The target was a glyoxalase/bleomycin resistance protein/dioxygenase from the Terrabacteria group: MTDSPAPGLHLQPMVHVQQMEPAVAFYEALGATVLHGSRDGDFVMLRIGDSQLGLLAHPPNPEQNEGTVELNFDTADDLAAVQTRLAAAGVTIVAPANDTGFGQQLQVATPDGLLVKINRLEPDRYR

The starting binder was a nanobody, numbered here sequentially along its chain: QVKLEESGGGLVQAGGSLRLSCAASGRTSSLNRMGWFRQTPGKERELVAAINLETDSTHYADSVKGRFTISRDNAKSTVYLQMNSLKPEDTAVYYCAARTSPYSRIYWGPGTQVTVSS

Backbone model:
Amino acid sequence: MTDSPAPGLHLQPMVHVQQMEPAVAFYEALGATVLHGSRDGDFVMLRIGDSQLGLLAHPPNPEQNEGTVELNFDTADDLAAVQTRLAAAGVTIVAPANDTGFGQQLQVATPDGLLVKINRLEPDRYR
Amino acid sequence: QVKLEESGGGLVQAGGSLRLSCAASGRTSSLNRMGWFRQTPGKERELVAAINLETDSTHYADSVKGRFTISRDNAKSTVYLQMNSLKPEDTAVYYCAARTSPYSRIYWGPGTQVTVSS
């Protein structure tokens, strides 16, 4: 606990897979369990140890510079405030914080150009 | 995959009403959100209304609040947009949209034209 709050970003890796069920079975062999989602759907959230790993059963979108493995962060924090802090720290903003009704997301890039997505989620929804 | 198909569009006079439907088919069991966007030529698609299929909470663009209502059937495979008190500025192609998680891509329908004449 500090006198100034730190951002509450939680790492949430996402991996694009070709077929959901074999992918889930692979991670279950590593000790993962399904936390959310359906083995016959296009999204599954896995828990392994203290971490979460998400699977997306559709290809990455190269027009949006998505890789097969995408680093996401989840937060309950206000994304406009996160964006202001990160921009002040010199972080490249790729897409400013936006609320489409389908989710709130901020996109930034690492110095090496890796796309990083920061999502504001409803509390405890995928925990 | 999920396939979406809109219906119910058409021509209507200002002040009138229309009801749009969007049927989802395919792997629909884990759909998280569905909603409606609209687009006029030369502009980006804009959100009209969305419904969270897990909680039934709804979200509306300010421009349609109080006039449009999003709802769904009990099977969670079809959503509706009841559009009342239509204005000429509501003229657009209306697209159904769906996704299975905050991380997933958005599935889009082909769109249905709504034209509101003054």

The site lay across several of the target's strands and the loops around them. The nanobody's CDR3 placed Tyr103 among the strand residues Gln12, Met14, Phe43, Met45, Leu56 and Asp74, while the target's Phe102 projected from a loop into a cluster of CDR and framework side chains. CDR1 reached the acidic loop carrying Asp40 and Asp42, and both CDR1 and CDR2 met the target's C-terminal end. All structures and binding outcomes described here came from a computational model, and none was measured experimentally.

The first variant carried histidine in place of Ser29 in CDR1 and phenylalanine in place of Ser101 in CDR3, and its predicted affinity was much lower. Ser29 had made no consistent contact, whereas Ser101 had lain against the target's Phe43. The model could no longer place the nanobody reliably. A bulky ring may have been hard to fit beside Phe43, but the two mutations were not separated, and the starting design remained the parent.

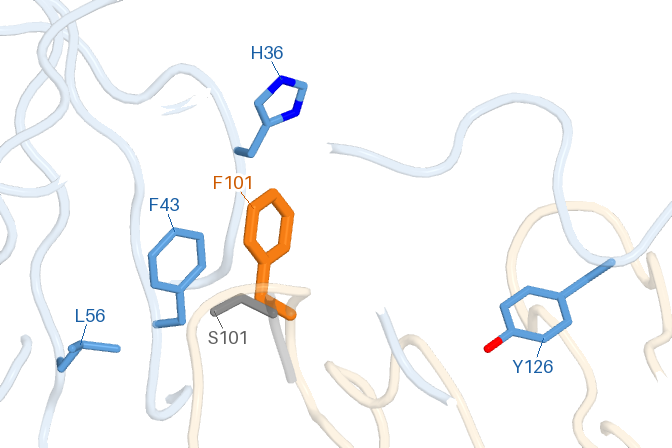
Phenylalanine in place of Ser101 near the target's His36, Phe43, Leu56 and Tyr126, with the old side chain gray, the new one orange and target residues blue. In every panel, a dashed line is a polar contact in that particular model; the description keeps to bonds found in a majority of the models.

Lysine in place of Arg33 in CDR1, together with tyrosine in place of Arg105 in CDR3, was predicted to weaken binding severely. Arg33 had hydrogen-bonded to the backbone of the target's Gly101, touched Phe102 and formed a salt bridge with Glu122, while Arg105 had held His58. Lysine keeps the charge but lacks arginine's flat, multiply bonding guanidinium group. With no dependable arrangement of the complex to inspect, either mutation could have been responsible.

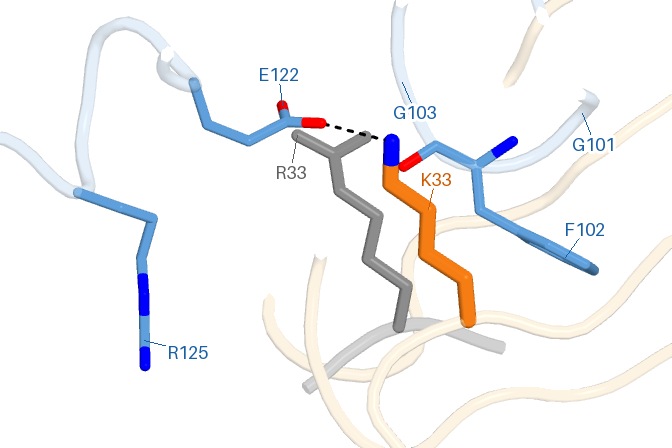
Lysine in place of Arg33, with the target's Gly101, Phe102, Gly103, Glu122 and Arg125.

With threonine in place of Arg105 and lysine in place of Tyr107, both in CDR3, the modelled interface deteriorated. Thr105 lost the target's His58 and only grazed Glu66. Tyr107 had hydrogen-bonded to the target's Asp42, and the lysine found no lasting partner despite its complementary charge. The binder's Asn32 also lost its bond to Tyr126, and new contacts from Tyr103 to the target's Asn72 and Asn119 evidently did not compensate.

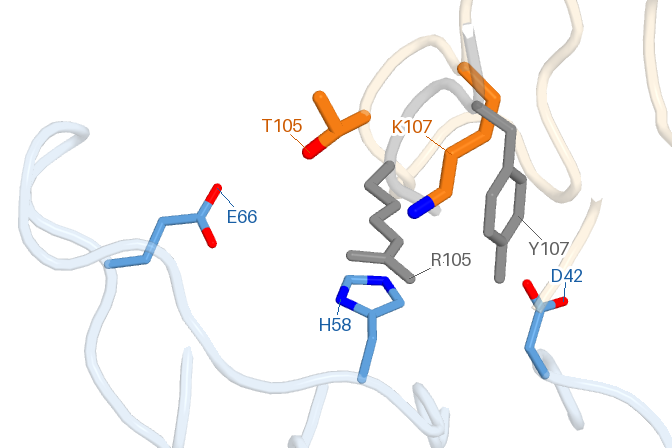
Threonine in place of Arg105 and lysine in place of Tyr107, with the target's Asp42, His58 and Glu66.

Aspartate in place of Glu54 in CDR2 left predicted affinity about the same. Both acids lay against the target's Arg125 and formed a salt bridge with it, so the flexible arginine apparently accommodated the shorter partner. The parent kept its glutamate.

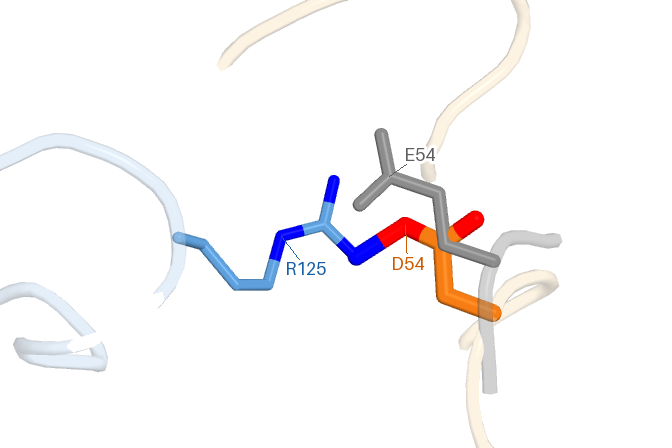
Aspartate in place of Glu54, beside the target's Arg125.

Methionine in place of Arg27 in CDR1 gave a better predicted binder. The arginine had rested on the target's Asp40 and hydrogen-bonded to its backbone; methionine lay along Gly41 and Asp42 instead. Although the loop is acidic, the arginine had formed no salt bridge there, and a neutral, flexible chain may have covered the surface at a lower cost in desolvation. This variant became the parent.

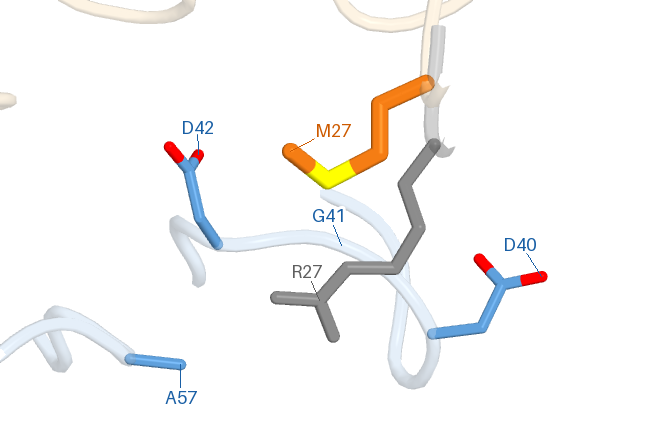
Methionine in place of Arg27, with the target's Asp40, Gly41, Asp42 and Ala57.

Glycine in place of Glu54 lowered predicted affinity and was not kept. The salt bridge to the target's Arg125 disappeared, and nothing replaced it. Taken with the aspartate result, this suggested that the position benefited from a side chain able to reach the target's C-terminal end, although glycine may also have loosened CDR2.

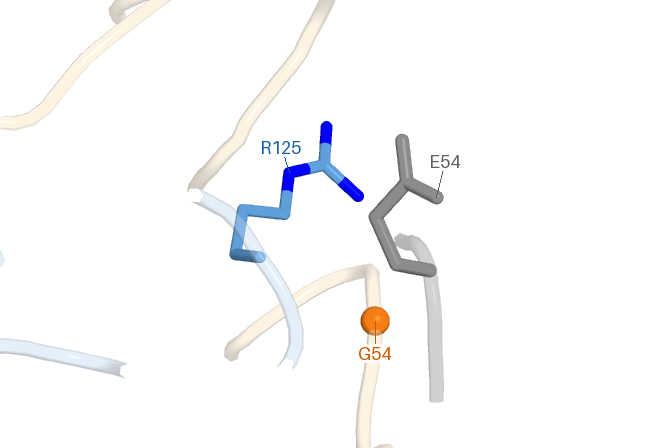
Glycine in place of Glu54, beside the target's Arg125.

Methionine in place of Ser104 in CDR3 made a far poorer predicted binder. The serine had only brushed the target's Asp42, Phe43, Leu56 and His58. The methionine met the target's Gly103, Gln104 and Asn119 instead, and the whole nanobody shifted. The binder's Tyr103 came away from Asp74, its Arg105 lost the hydrogen bond to His58, and its Leu47 left the target's Thr100. Serine's light contacts probably reflected a tight space with no room for a long side chain.

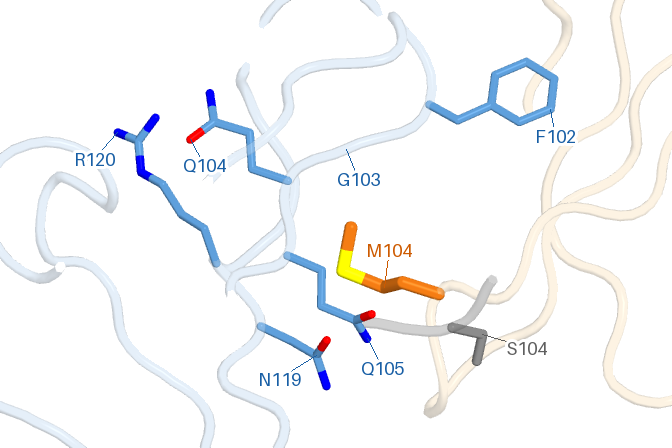
Methionine in place of Ser104, with the old binder laid onto the new pose and the target's Phe102, Gly103, Gln104, Gln105, Asn119 and Arg120 drawn.

Methionine in place of Tyr103 in CDR3 was predicted to weaken binding. Tyrosine had touched the target's Gln12, Met14, Phe43 and Met45 and hydrogen-bonded to Asp74. Methionine kept Met14 and Phe43 and added Leu121, but gave up Gln12, Met45 and Asp74. The binder's Arg33 gained a bond to the backbone of Gly101 and its His59 met the target's Thr100, yet a side chain satisfying only the nonpolar part of this pocket seemed insufficient.

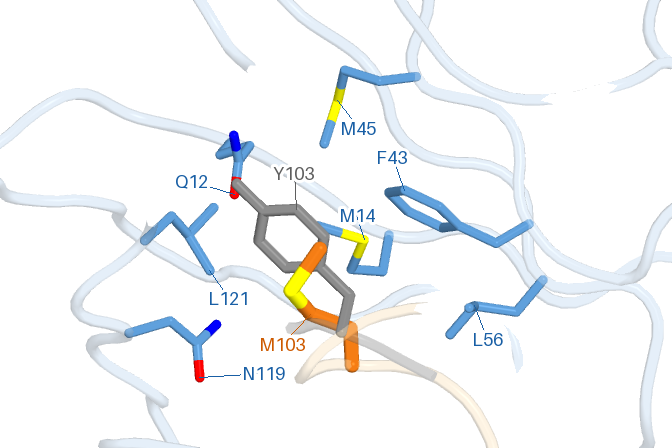
Methionine in place of Tyr103, among the target's Gln12, Met14, Phe43, Met45, Leu56, Asn119 and Leu121.

With glycine in place of Tyr103, predicted affinity fell steeply. Both the ring that had filled the pocket and the hydroxyl that had bound the target's Asp74 were gone, and the model found no convincing way to dock the nanobody. This pointed to the tyrosine as an anchor for the whole interface.

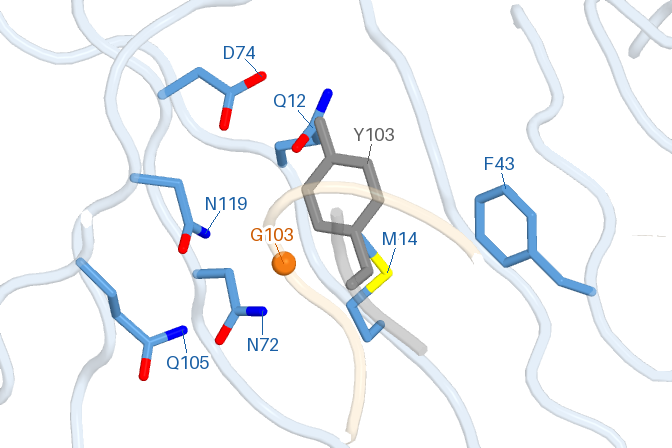
Glycine in place of Tyr103, with the target's Gln12, Met14, Phe43, Asn72, Asp74, Gln105 and Asn119.

Valine in place of Ala97, at the base of CDR3, produced a poorer predicted binder. Both residues touched the target's Phe102, so the contacts alone did not explain the result. One possibility is that the branched side chain took up room the phenylalanine ring needed.

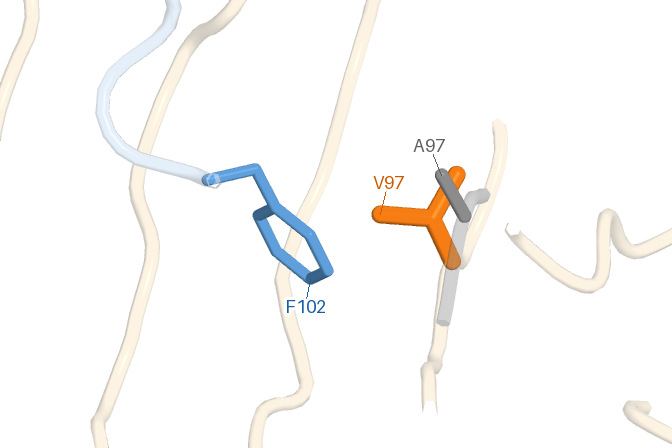
Valine in place of Ala97, against the target's Phe102.

Serine in place of the binder's Thr100, in CDR3, improved the modelled interface. The hydrogen bond to the target's Asp42 survived, although the closer packing against that residue was lost, as was the contact between the binder's Leu47 and the target's own Thr100. The gains came in CDR1, where Ser29 now touched and hydrogen-bonded to Asp40, and Ser30 bonded to the backbone of the target's Ser38. Removing a methyl group may have let CDR1 settle closer to this loop. The variant, carrying Met27 and Ser100, became the parent.

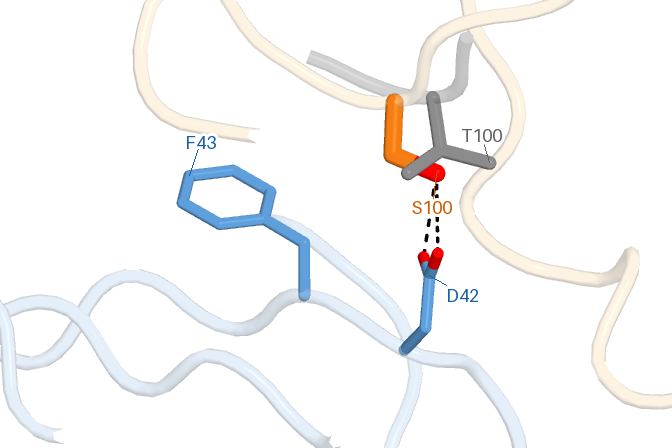
Serine in place of the binder's Thr100, with the target's Asp42 and Phe43.

Phenylalanine in place of Tyr103 was predicted to weaken binding greatly. The ring kept most of its neighbours in the target, including Gln12, Met14, Phe43, Met45, Asn72 and Asn119, and added Tyr126, but it lost Asp74. Contacts around the binder's Ser29 and Pro102 also rearranged. Since the two side chains differ only by a hydroxyl, the hydrogen bond to Asp74 was the likely key. The contacts did not explain why this cost more than methionine had in the previous parent.

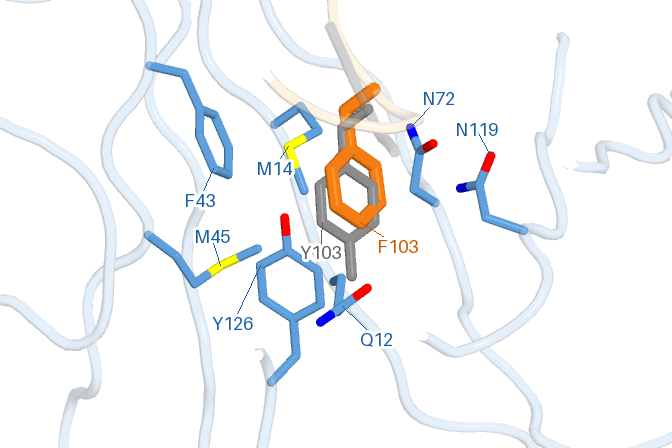
Phenylalanine in place of Tyr103, among the target's Gln12, Met14, Phe43, Met45, Asn72, Asn119 and Tyr126.

Phenylalanine in place of Ser57 in CDR2 made no appreciable difference to predicted binding. Serine had just skimmed the target's Asp124, whereas the ring lay against Arg127. Aromatic rings can pair well with arginine, but this contact at the edge of the site apparently added little, and the parent was unchanged.

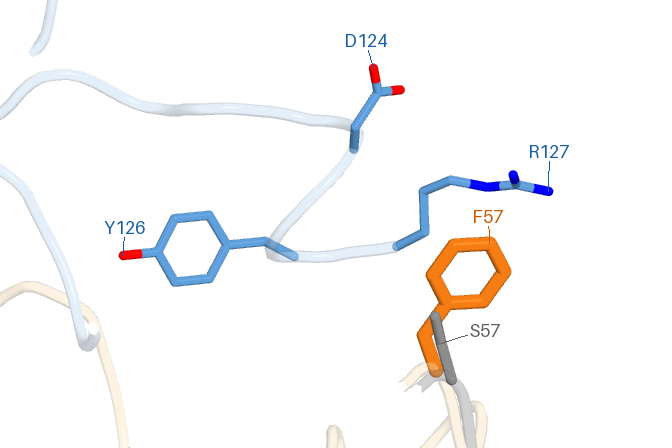
Phenylalanine in place of Ser57, near the target's Asp124, Tyr126 and Arg127.

With serine in place of Ala98 and lysine in place of Pro102, both in CDR3, the modelled interface deteriorated sharply. The alanine had been in marginal contact with the target's Phe102, and the proline had rested against Leu121. The variant's position on the target was too uncertain to interpret. Exchanging a rigid proline for a flexible, charged residue next to the binder's Tyr103 could have disordered the loop, though neither mutation was tested alone.

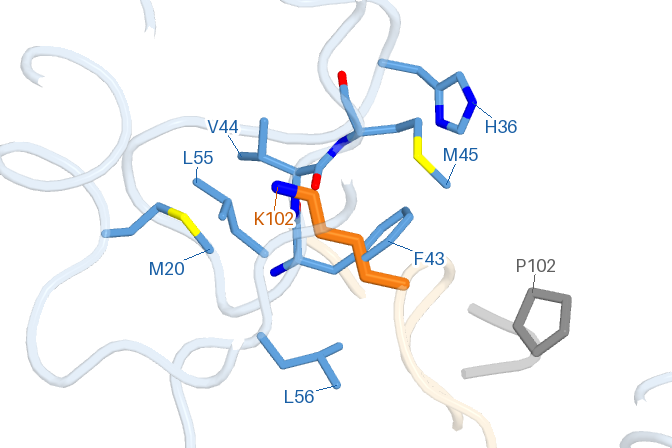
Lysine in place of Pro102, with the variant laid onto the earlier design's pose near the target's Met20, His36, Phe43, Val44, Met45, Leu55 and Leu56.

Arginine in place of Asn32 in CDR1 and arginine in place of Glu54 in CDR2 were together predicted to strengthen binding. In this parent neither original residue held a persistent contact, so Glu54 no longer had a salt bridge to lose. Arg32 lay against the target's Tyr126 and hydrogen-bonded to the backbone of Tyr126 and Arg127. Arg54 also bonded to the backbone of Arg127 and lay against that residue despite their like charges. The binder's Arg99 gained Tyr126, while its Pro102 lost Leu121. Long hydrogen-bond donors seemed to suit the backbone oxygens at the end of the target chain, though the credit could not be divided. Both mutations passed into the new parent.

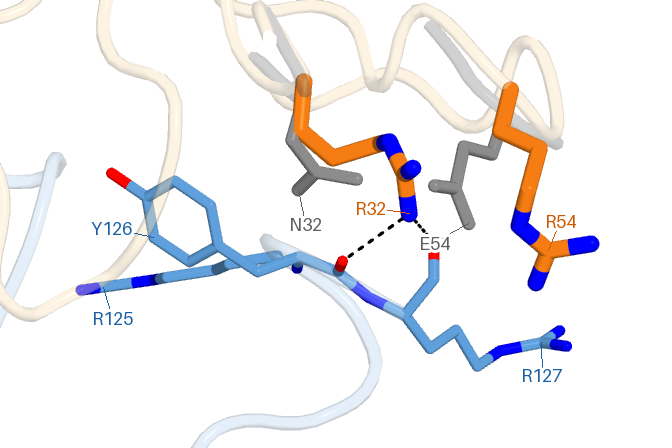
Arginines in place of Asn32 and Glu54, with the target's Arg125, Tyr126 and Arg127.

Serine in place of Ala97, combined with tryptophan in place of Tyr103, gave a much poorer predicted binder. Ser97 lost contact with the target's Phe102. Tryptophan kept Gln12, Met14, Phe43 and Met45 and reached Leu121, but lost Asn72, Asp74 and Asn119. The nanobody moved: its Arg33 and Asn52 made new contacts, while Met27 and Ser29 lost their hold on the acidic loop. The loss of Asp74 echoed the other replacements of Tyr103, although the serine may have contributed.

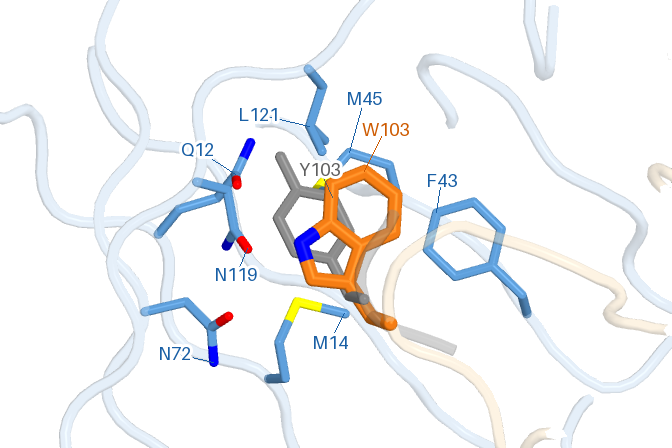
Tryptophan in place of Tyr103, among the target's Gln12, Met14, Phe43, Met45, Asn72, Asn119 and Leu121.

Asparagine in place of Arg105 lowered predicted affinity by a wide margin. Arginine had lain against the target's His58, bonded to it through its own main chain, and also bonded to the backbone of Pro59. Asparagine still touched and bonded to His58 but did not reach Pro59. The binder's Ser29 and Tyr107 gained contacts, but Ser29 no longer rested against Asp40, Arg32 stopped packing against Tyr126, and Arg33 lost its bond to Gly101. Arginine's length may have helped to steady the whole pose, and it was retained.

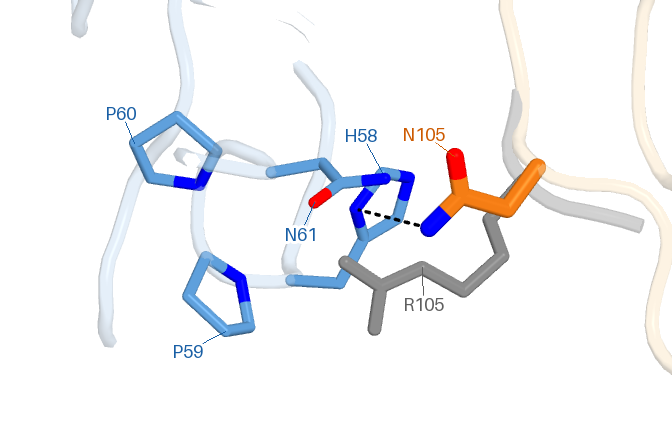
Asparagine in place of Arg105, with the target's His58, Pro59, Pro60 and Asn61.

The best design overall carried Met27, Arg32, Arg54 and Ser100. It was a far better predicted binder than the starting nanobody, and its interface was modelled with confidence. Its sequence was: QVKLEESGGGLVQAGGSLRLSCAASGMTSSLRRMGWFRQTPGKERELVAAINLRTDSTHYADSVKGRFTISRDNAKSTVYLQMNSLKPEDTAVYYCAARSSPYSRIYWGPGTQVTVSS

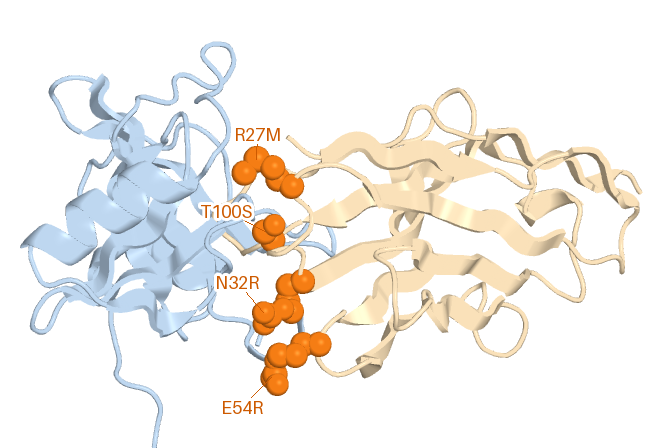
The whole final complex, with the target pale blue, the binder pale orange and the side chains that differ from the start as orange spheres.

Above all, the predictions favored tyrosine at binder position 103, with its ring against the target's Met14, Phe43 and Met45 and its hydroxyl bonded to Asp74. Around it they favored keeping Ser101, Pro102 and a small Ser104, with Arg105 reaching the target's His58 and Pro59. The target's Phe102 was held by the binder's Arg33, Phe37, Leu47, Arg99, Ile106 and Ala97, where alanine was preferred to valine. The acidic loop was best served by neutral residues: methionine at 27, serines at 29, 30 and 100, and Tyr107. The target's C-terminal end suited the pair of arginines at 32 and 54, which bonded to its backbone.

The changes to avoid, by the same predictions, were replacing Tyr103 or Arg105, adding bulk at 97 or 104, and removing the side chain at 54. The evidence for keeping Ser29, Arg33, Ala98, Ser101, Pro102 and Tyr107 was less direct, because they were changed only in pairs.